# Side-chain edits in a minibinder against PatD

The target was heterocyst frequency control protein PatD from Cyanophyceae.

Target sequence: MDQILAVSNDTELALKSKAMALQQFFREQILSLQLDELAPAVQHWVQSYHVEIDKQLRLLAMDIMFLQAARQSVTAEQRRQQIRDRLTTLQRYCDGLLGE

Starting binder sequence: SAVDENETPEERERRKEEAERKHRERLKRIKRRAIRLFRRYFGRGGPAAQRMLALTIRLQEIIAYLGFLLYAIEQGLDQ

Co-folded model of the target and the binder:
Amino acid sequence: MDQILAVSNDTELALKSKAMALQQFFREQILSLQLDELAPAVQHWVQSYHVEIDKQLRLLAMDIMFLQAARQSVTAEQRRQQIRDRLTTLQRYCDGLLGE
Amino acid sequence: SAVDENETPEERERRKEEAERKHRERLKRIKRRAIRLFRRYFGRGGPAAQRMLALTIRLQEIIAYLGFLLYAIEQGLDQ
């Protein structure tokens, strides 16, 4: 019963939709921000975080697609763990960008 | 705390409310910490630095919300 493993279609759709909106928000509001007022070393440092966050957001979208395609509970749980790890990594990068 | 513990509807609603409250408190802590750290390292920054802070805090809040949505799916909570 694959429908049982996708037990909350509205919530999974919200997860995918919110992740896509997050990627669009990041590209339109954060990647587009001009950093000319920051010192060159800070600009380089900030830009390296932005490149990595963009990559992780693209991979997050793939993780969610793999979760939605999972047909077995073991595989689905592995995908959920991958998503948790990636979200934790994204949070760590945001912490780094904010001054750690 | 899964629904397979023969939870009553009232107990499930209390658990859902507690999870939402804990999530909101985590978001408040993230925001306070980020503002404190930004002020320490970027306190003389111009408008671009201020906008970067605000957007990065918002990004982190959204990332945490995605984590909460995933948790709710795994726990059978309708969020």
């Amino acid at each position: 019963m694959d429908q049982i493993l996708a037990v909350s279609n509205d919530t999974e759709l919200a997860l995918k939709s919110k992740a896509m909106a997050l990627q669009q928000f990041f590209r339109e509001q954060i990647l587009s921000l001009q950093l000319d007022e920051l010192a060159p070393a800070v600009q380089h440092w900030v830009q390296s975080y932005h490149v990595e966050i963009d990559k992780q957001l693209r991979l997050l979208a793939m993780d969610i697609m793999f979760l939605q395609a999972a047909r077995q509970s073991v595989t689905a749980e592995q995908r959920r763990q991958q998503i948790r790890d990636r979200l934790t990594t994204l949070q760590r990068y945001c912490d780094g960008l904010l001054g750690e | 705390s899964a629904v397979d513990e023969n939870e009553t509807p009232e107990e499930r609603e209390r658990r859902k409310e507690e999870a939402e409250r804990k999530h909101r408190e985590r978001l408040k802590r993230i925001k306070r910490r980020a503002i404190r750290l930004f002020r320490r390292y970027f306190g003389r920054g111009g408008p671009a630095a201020q906008r970067m802070l605000a957007l990065t805090i918002r990004l982190q809040e959204i990332i945490a919300y995605l984590g909460f949505l995933l948790y709710a799916i795994e726990q059978g909570l309708d969020q």

All structures and outcomes here were computed by predicting complexes and comparing their interfaces; none was measured.

## Trial 1: Y41->F

With Y41->F, the design was predicted to bind far worse than the starting baseline. Y41, on the binder's first helix, had rested against target G99, whereas the variant could not be placed reliably. Only a hydroxyl was removed, which suggested that this position benefited from a polar tip, although the contacts did not show why.

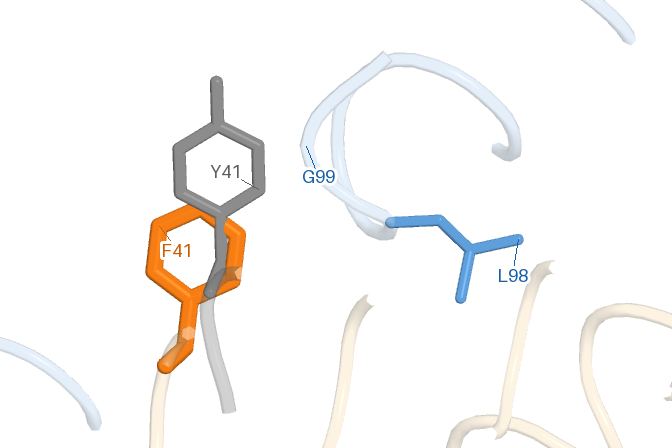
Y41->F near target L98 and G99, with the old side chain gray, the new one orange and target residues blue. Each close-up shows one of several predicted models, with close polar atoms joined by dashes; the text follows the consensus of the predictions, so the two can differ.

## Trial 2: R33->E, L55->D, I63->T

The combination of R33->E, L55->D and I63->T underperformed badly in silico and gave no trustworthy pose. In the baseline, binder R33 formed a salt bridge with target D95. On the second helix, L55 lay against target F25, Q29 and I30, and I63 against target L90 and Q91. Reversing the charge and making hydrophobic contacts polar could each have hurt, but their effects were not separated.

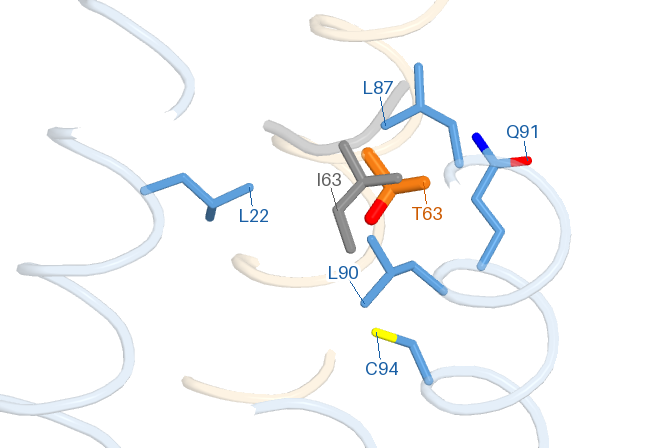
I63->T overlaid on the baseline pose, among target L22, L87, L90, Q91 and C94.

## Trial 3: A34->G, L70->D

A34->G and L70->D together improved the modelled interface, and this design became the baseline. Binder L70 had packed against target R80, I83 and R84; D70 instead made a salt bridge with R84. An acid plausibly suited that basic patch better than leucine. G34 kept only a glancing contact with target L98, while binder Q60 gained hydrogen bonds to target Q91. Neither edit was tested alone.

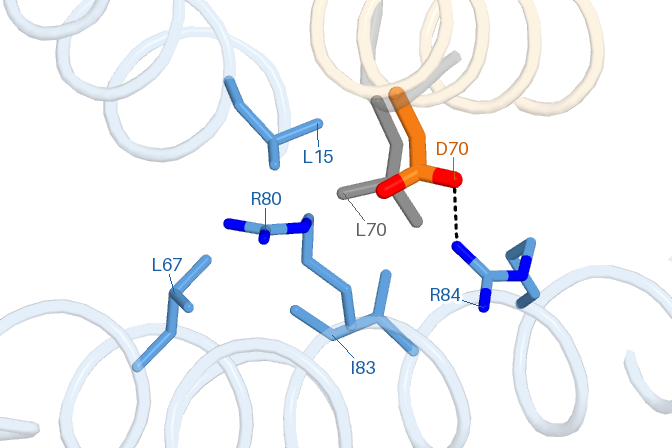
L70->D beside target R80, I83 and R84.

## Trial 4: M52->W, I63->Y, Y65->Q

After M52->W, I63->Y and Y65->Q, the modelled interface deteriorated sharply. The binder adopted a different pose, with position 52 moving from target L33 and V46 to I30, H50, I53 and L97. Y63 met target R84 and L87 but lost L90 and Q91. Q65 kept target K18 and added contacts including a hydrogen bond to the target T11 backbone. The larger rings at 52 and 63 may not have fitted the original arrangement.

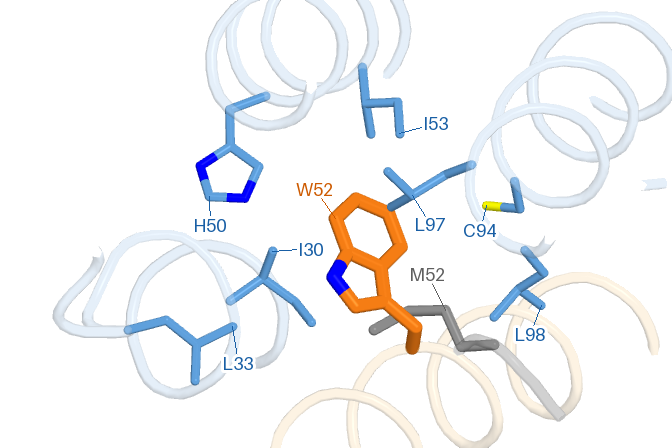
M52->W with the binders overlaid, near target I30, L33, H50, I53 and L97.

## Trial 5: R33->N, I63->F, L69->I

A variant carrying R33->N, I63->F and L69->I was predicted to bind much worse, and its placement was uncertain. Neutral asparagine could not replace the salt bridges from binder R33 to target D95 and E100. Phenylalanine may have crowded the site formed by target L87, L90 and Q91, and isoleucine changed the shape that had met target A14 and L15.

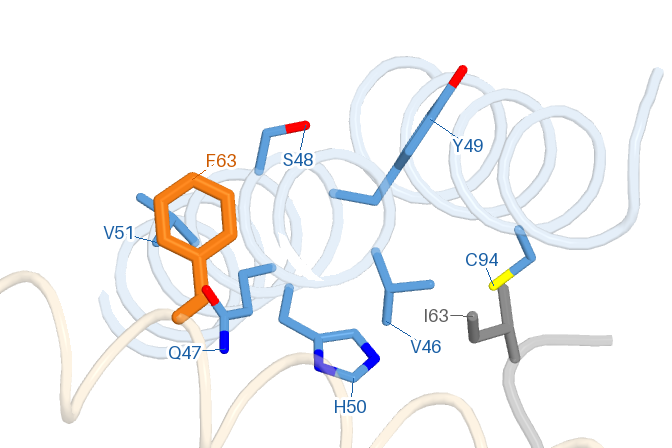
I63->F overlaid on the baseline pose, with target V46 through V51 and C94.

## Trial 6: L59->V, Q60->N, A64->T

L59->V, Q60->N and A64->T caused a large deterioration in the modelled interface. Binder L59 had nestled among target L22, F25, F26, I30, I53 and C94, but V59 reached only L22 and L90. N60 kept a hydrogen bond to target Q91 and lost the one to D95, while T64 found no consistent partner. The pose shifted, and binder R33 lost its bridge to target D95. Shortening the central side chains probably left them unable to span the interface.

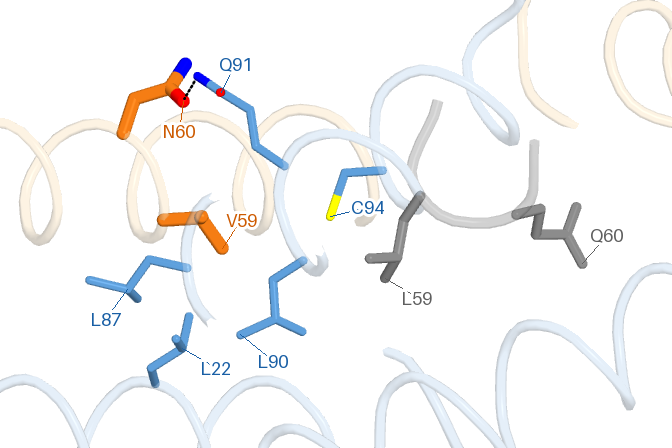
L59->V and Q60->N with the binders overlaid, near target L22, L87, L90, Q91 and C94.

## Trial 7: Y41->R

The single edit Y41->R outperformed the baseline by a wide margin in silico and was carried forward. R41 retained the contact with target G99 and also reached target W45. Elsewhere, binder F38 gained a backbone-to-backbone hydrogen bond with target L98, and binder D70 added a salt bridge and a backbone hydrogen bond with target R80.

Arginine's long, positively charged side chain can lie favorably against a tryptophan ring, a likely contribution here. Its polar tip also fitted the earlier preference for tyrosine over phenylalanine.

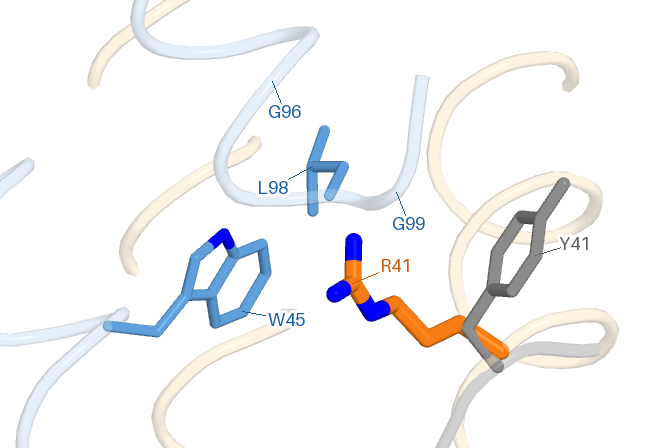
Y41->R alongside target W45, G96, L98 and G99.

## Trial 8: I62->L

Predicted binding was essentially unchanged by I62->L, so the baseline stayed. Both isomers covered target L22 and F25. L62 gave up target K18, which binder L69 picked up. Either hydrophobic shape seemed adequate here.

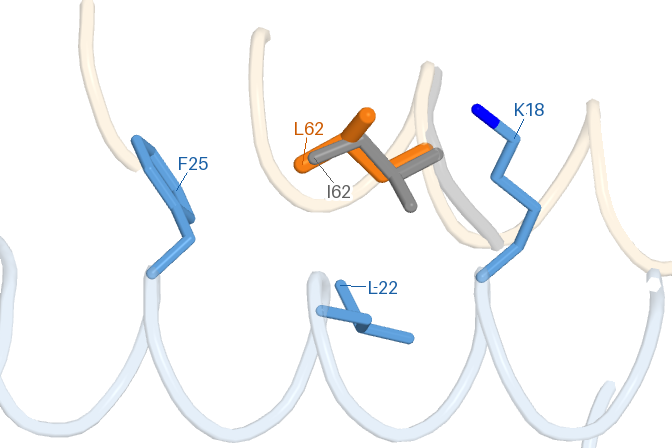
I62->L next to target K18, L22 and F25.

## Trial 9: F38->P, D70->I

Pairing F38->P with D70->I made the modelled interface far worse. The binder sat differently, and position 38 lost its backbone hydrogen bond with target L98. Proline lacks an amide hydrogen and may have distorted the first helix. Meanwhile, I70 touched target L87 in place of the aspartate's salt bridges to target R80 and R84. Either loss could have mattered.

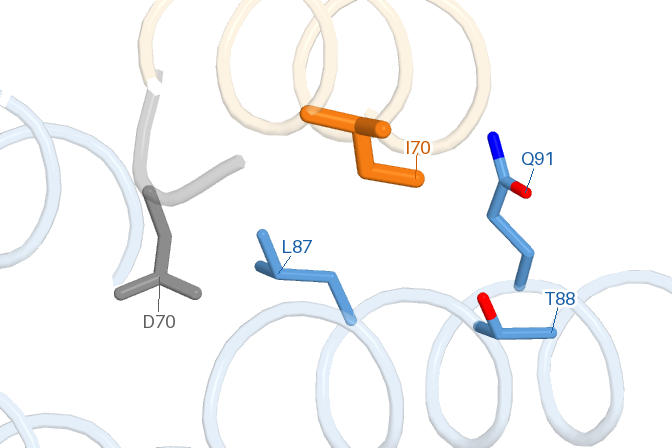
D70->I with the binders overlaid, near target L87, T88 and Q91.

## Trial 10: Q60->M, D78->P

The design with Q60->M and D78->P underperformed in silico. M60 still touched target C94 but lost glutamine's hydrogen bonds to target Q91 and D95. In the binder's tail, D78 had contacted target S8 and hydrogen-bonded to T11, whereas P78 only grazed target V7 and T11. Both edits removed polar interactions, leaving the cause ambiguous.

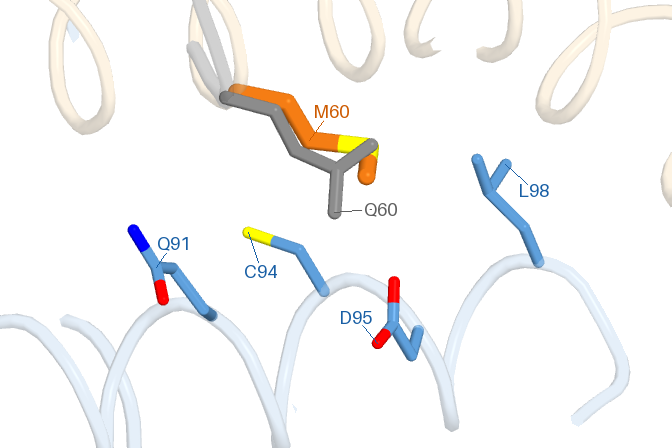
Q60->M facing target Q91, C94, D95 and L98.

## Trial 11: G34->A, I62->L, Q79->V

With G34->A, I62->L and Q79->V, the design was predicted to bind better and became the baseline. The edited positions explained little: the restored A34 only brushed target L98, L62 covered target L22 and F25, and the terminal V79 had no lasting contact.

Elsewhere, binder L37, L53 and L69 gained packing against target D95, L98 and K18, respectively, while some backbone hydrogen bonds to target L98 and E37 disappeared. I62->L had been neutral alone, so the benefit presumably involved the other edits or the combination.

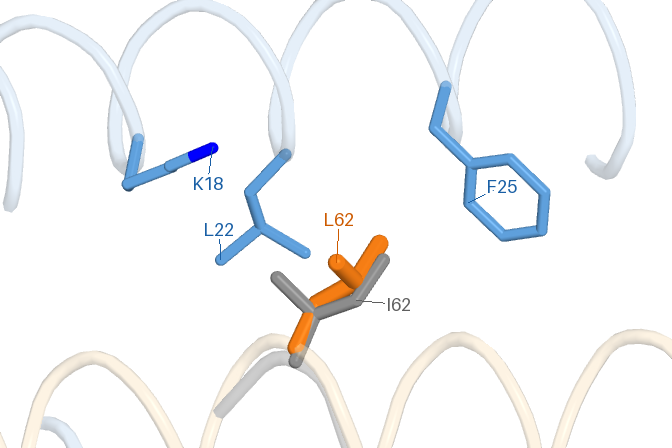
I62->L against target K18, L22 and F25.

## Trial 12: A48->G

A48->G performed about as well as the baseline in silico and was not kept. Removing the methyl group cost packing against target E37, but the backbone hydrogen bond survived and binder A49 added another. The side chain appeared dispensable.

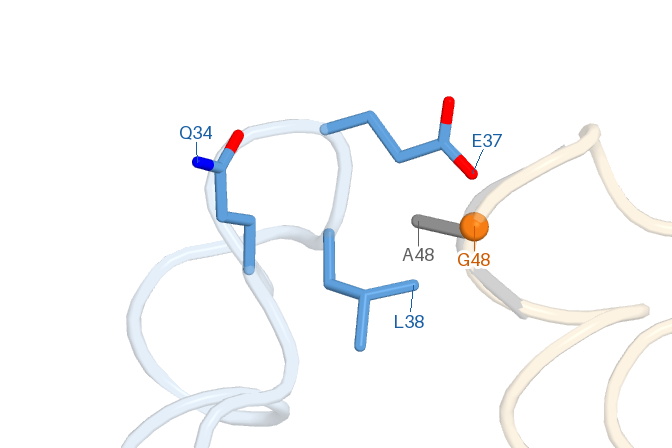
A48->G near target Q34, E37 and L38.

## Trial 13: L37->A, L55->W, Q60->N

The modelled interface deteriorated with L37->A, L55->W and Q60->N. The smaller A37 retained target L98 and E100 but lost D95 and G99. Despite its bulk, W55 lost target I30 while keeping F25, Q29 and L33. N60 again failed to hydrogen-bond to target D95. Each edit gave something up, so none could be blamed alone.

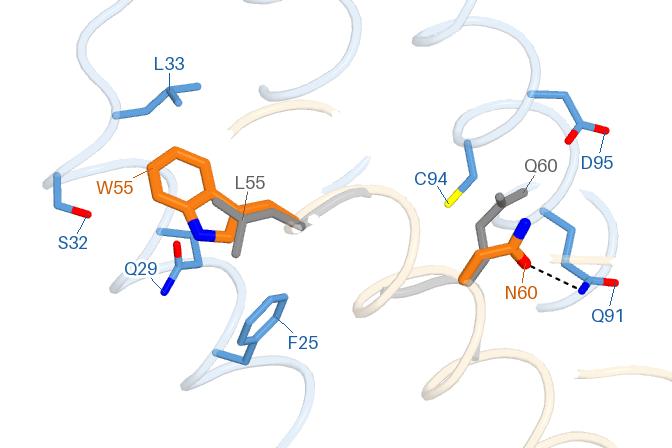
L55->W and Q60->N with target F25, Q29, L33, Q91, C94 and D95.

## Trial 14: R26->E

R26->E left predicted binding about level, and the baseline was retained. On the first helix, R26 had only skimmed target Q91, and E26 made no stable contact. This position was probably too peripheral for a charge reversal to matter.

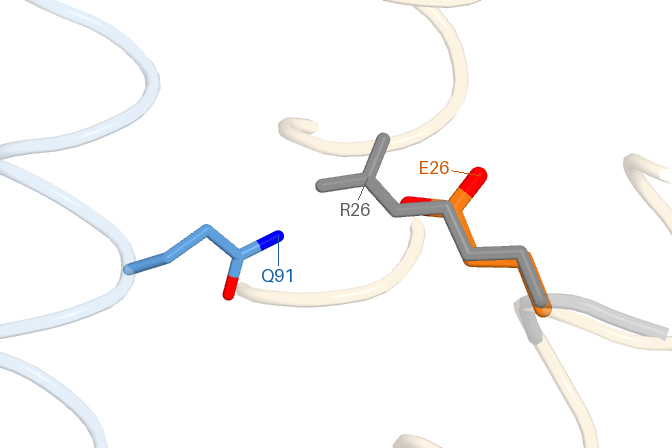
R26->E shown with target Q91.

## Trial 15: Q60->H, L62->Y, I63->V

Combining Q60->H, L62->Y and I63->V gave a design predicted to bind far worse. H60 hydrogen-bonded to target Q91 but not D95, and the shorter V63 lost target L22 and L87. Y62 spread onto target K18 and A21, yet the added contact did not rescue the variant. Binder D78 also came close to target D10, a potentially repulsive pairing.

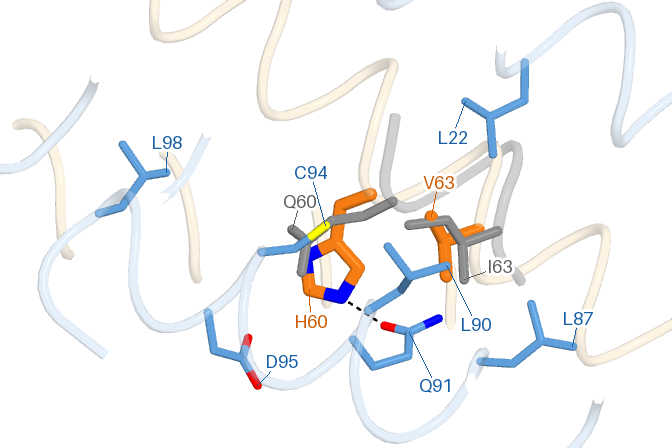
I63->V and Q60->H among target L22, L87, L90, Q91, C94 and D95.

## Trial 16: A48->R, Q60->M

A48->R with Q60->M underperformed the baseline in silico. R48 added a hydrogen bond to target Q34 and a salt bridge to target D36, while M60 again lost the hydrogen bonds to target Q91 and D95. The new contacts at the edge apparently could not offset that central loss.

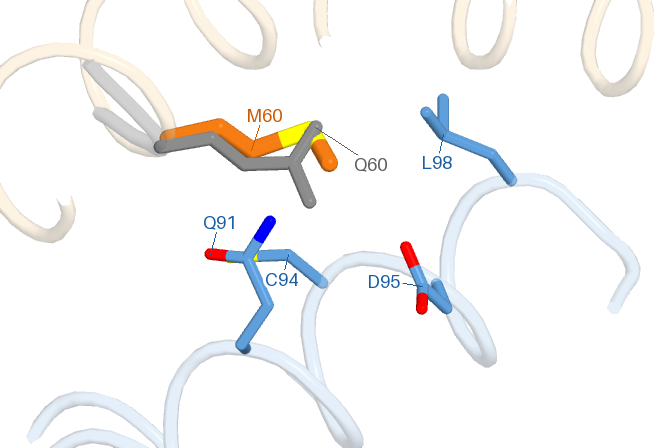
Q60->M beside target Q91, C94, D95 and L98.

## Trial 17: Q60->M

On its own, Q60->M was predicted to bind worse. Methionine kept only target C94, and binder L53, T56 and L59 lost packing against target L98, C94 and F25, respectively. Because methionine is close to glutamine in length, this isolated edit pointed to the amide's hydrogen bonding as the useful feature.

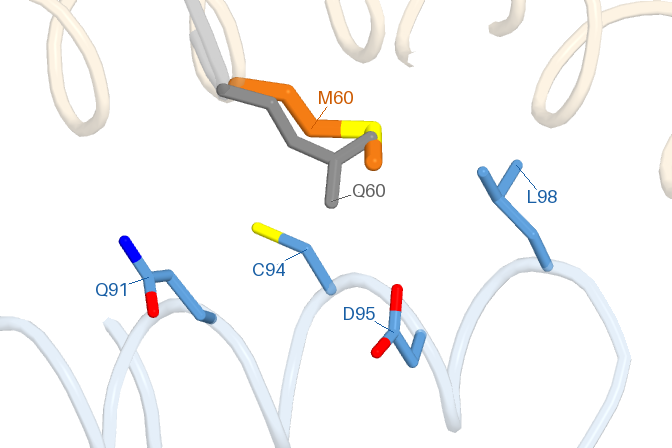
Q60->M surrounded by target Q91, C94, D95 and L98.

## The final design and what the predictions favored

The best design came from trial 11 and was predicted to bind far better than the start, with a confidently modelled interface. It carried Y41->R, I62->L, L70->D and Q79->V, with position 34 back at alanine.

Final sequence: SAVDENETPEERERRKEEAERKHRERLKRIKRRAIRLFRRRFGRGGPAAQRMLALTIRLQELIAYLGFLDYAIEQGLDV

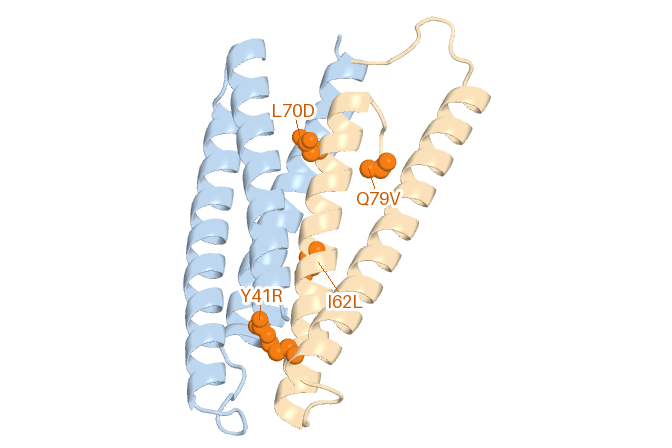
The final complex, with the target pale blue, the binder pale orange and side chains that differ from the start as orange spheres.

The predictions favored an aliphatic face on the binder's second helix: L55, L59, I63 and L66, with leucine or isoleucine at 62, covering target L15, L22, F25, I30, L87 and L90. Around it, they favored matched polar groups. Single edits gave the clearest support to binder R41 against target W45, and to binder Q60 reaching both target Q91 and D95. Evidence from combined edits also supported an acid at binder position 70 facing target R80 and R84, and binder R33 facing target D95 and E100.

Binder positions 26 and 48 tolerated the single edits tried. The predictions argued against phenylalanine at 41 and against replacing Q60. Less certainly, because those edits came in groups, they disfavored proline in the first helix, bulky rings at 52, 55 or 63, and shorter or polar side chains along the hydrophobic face.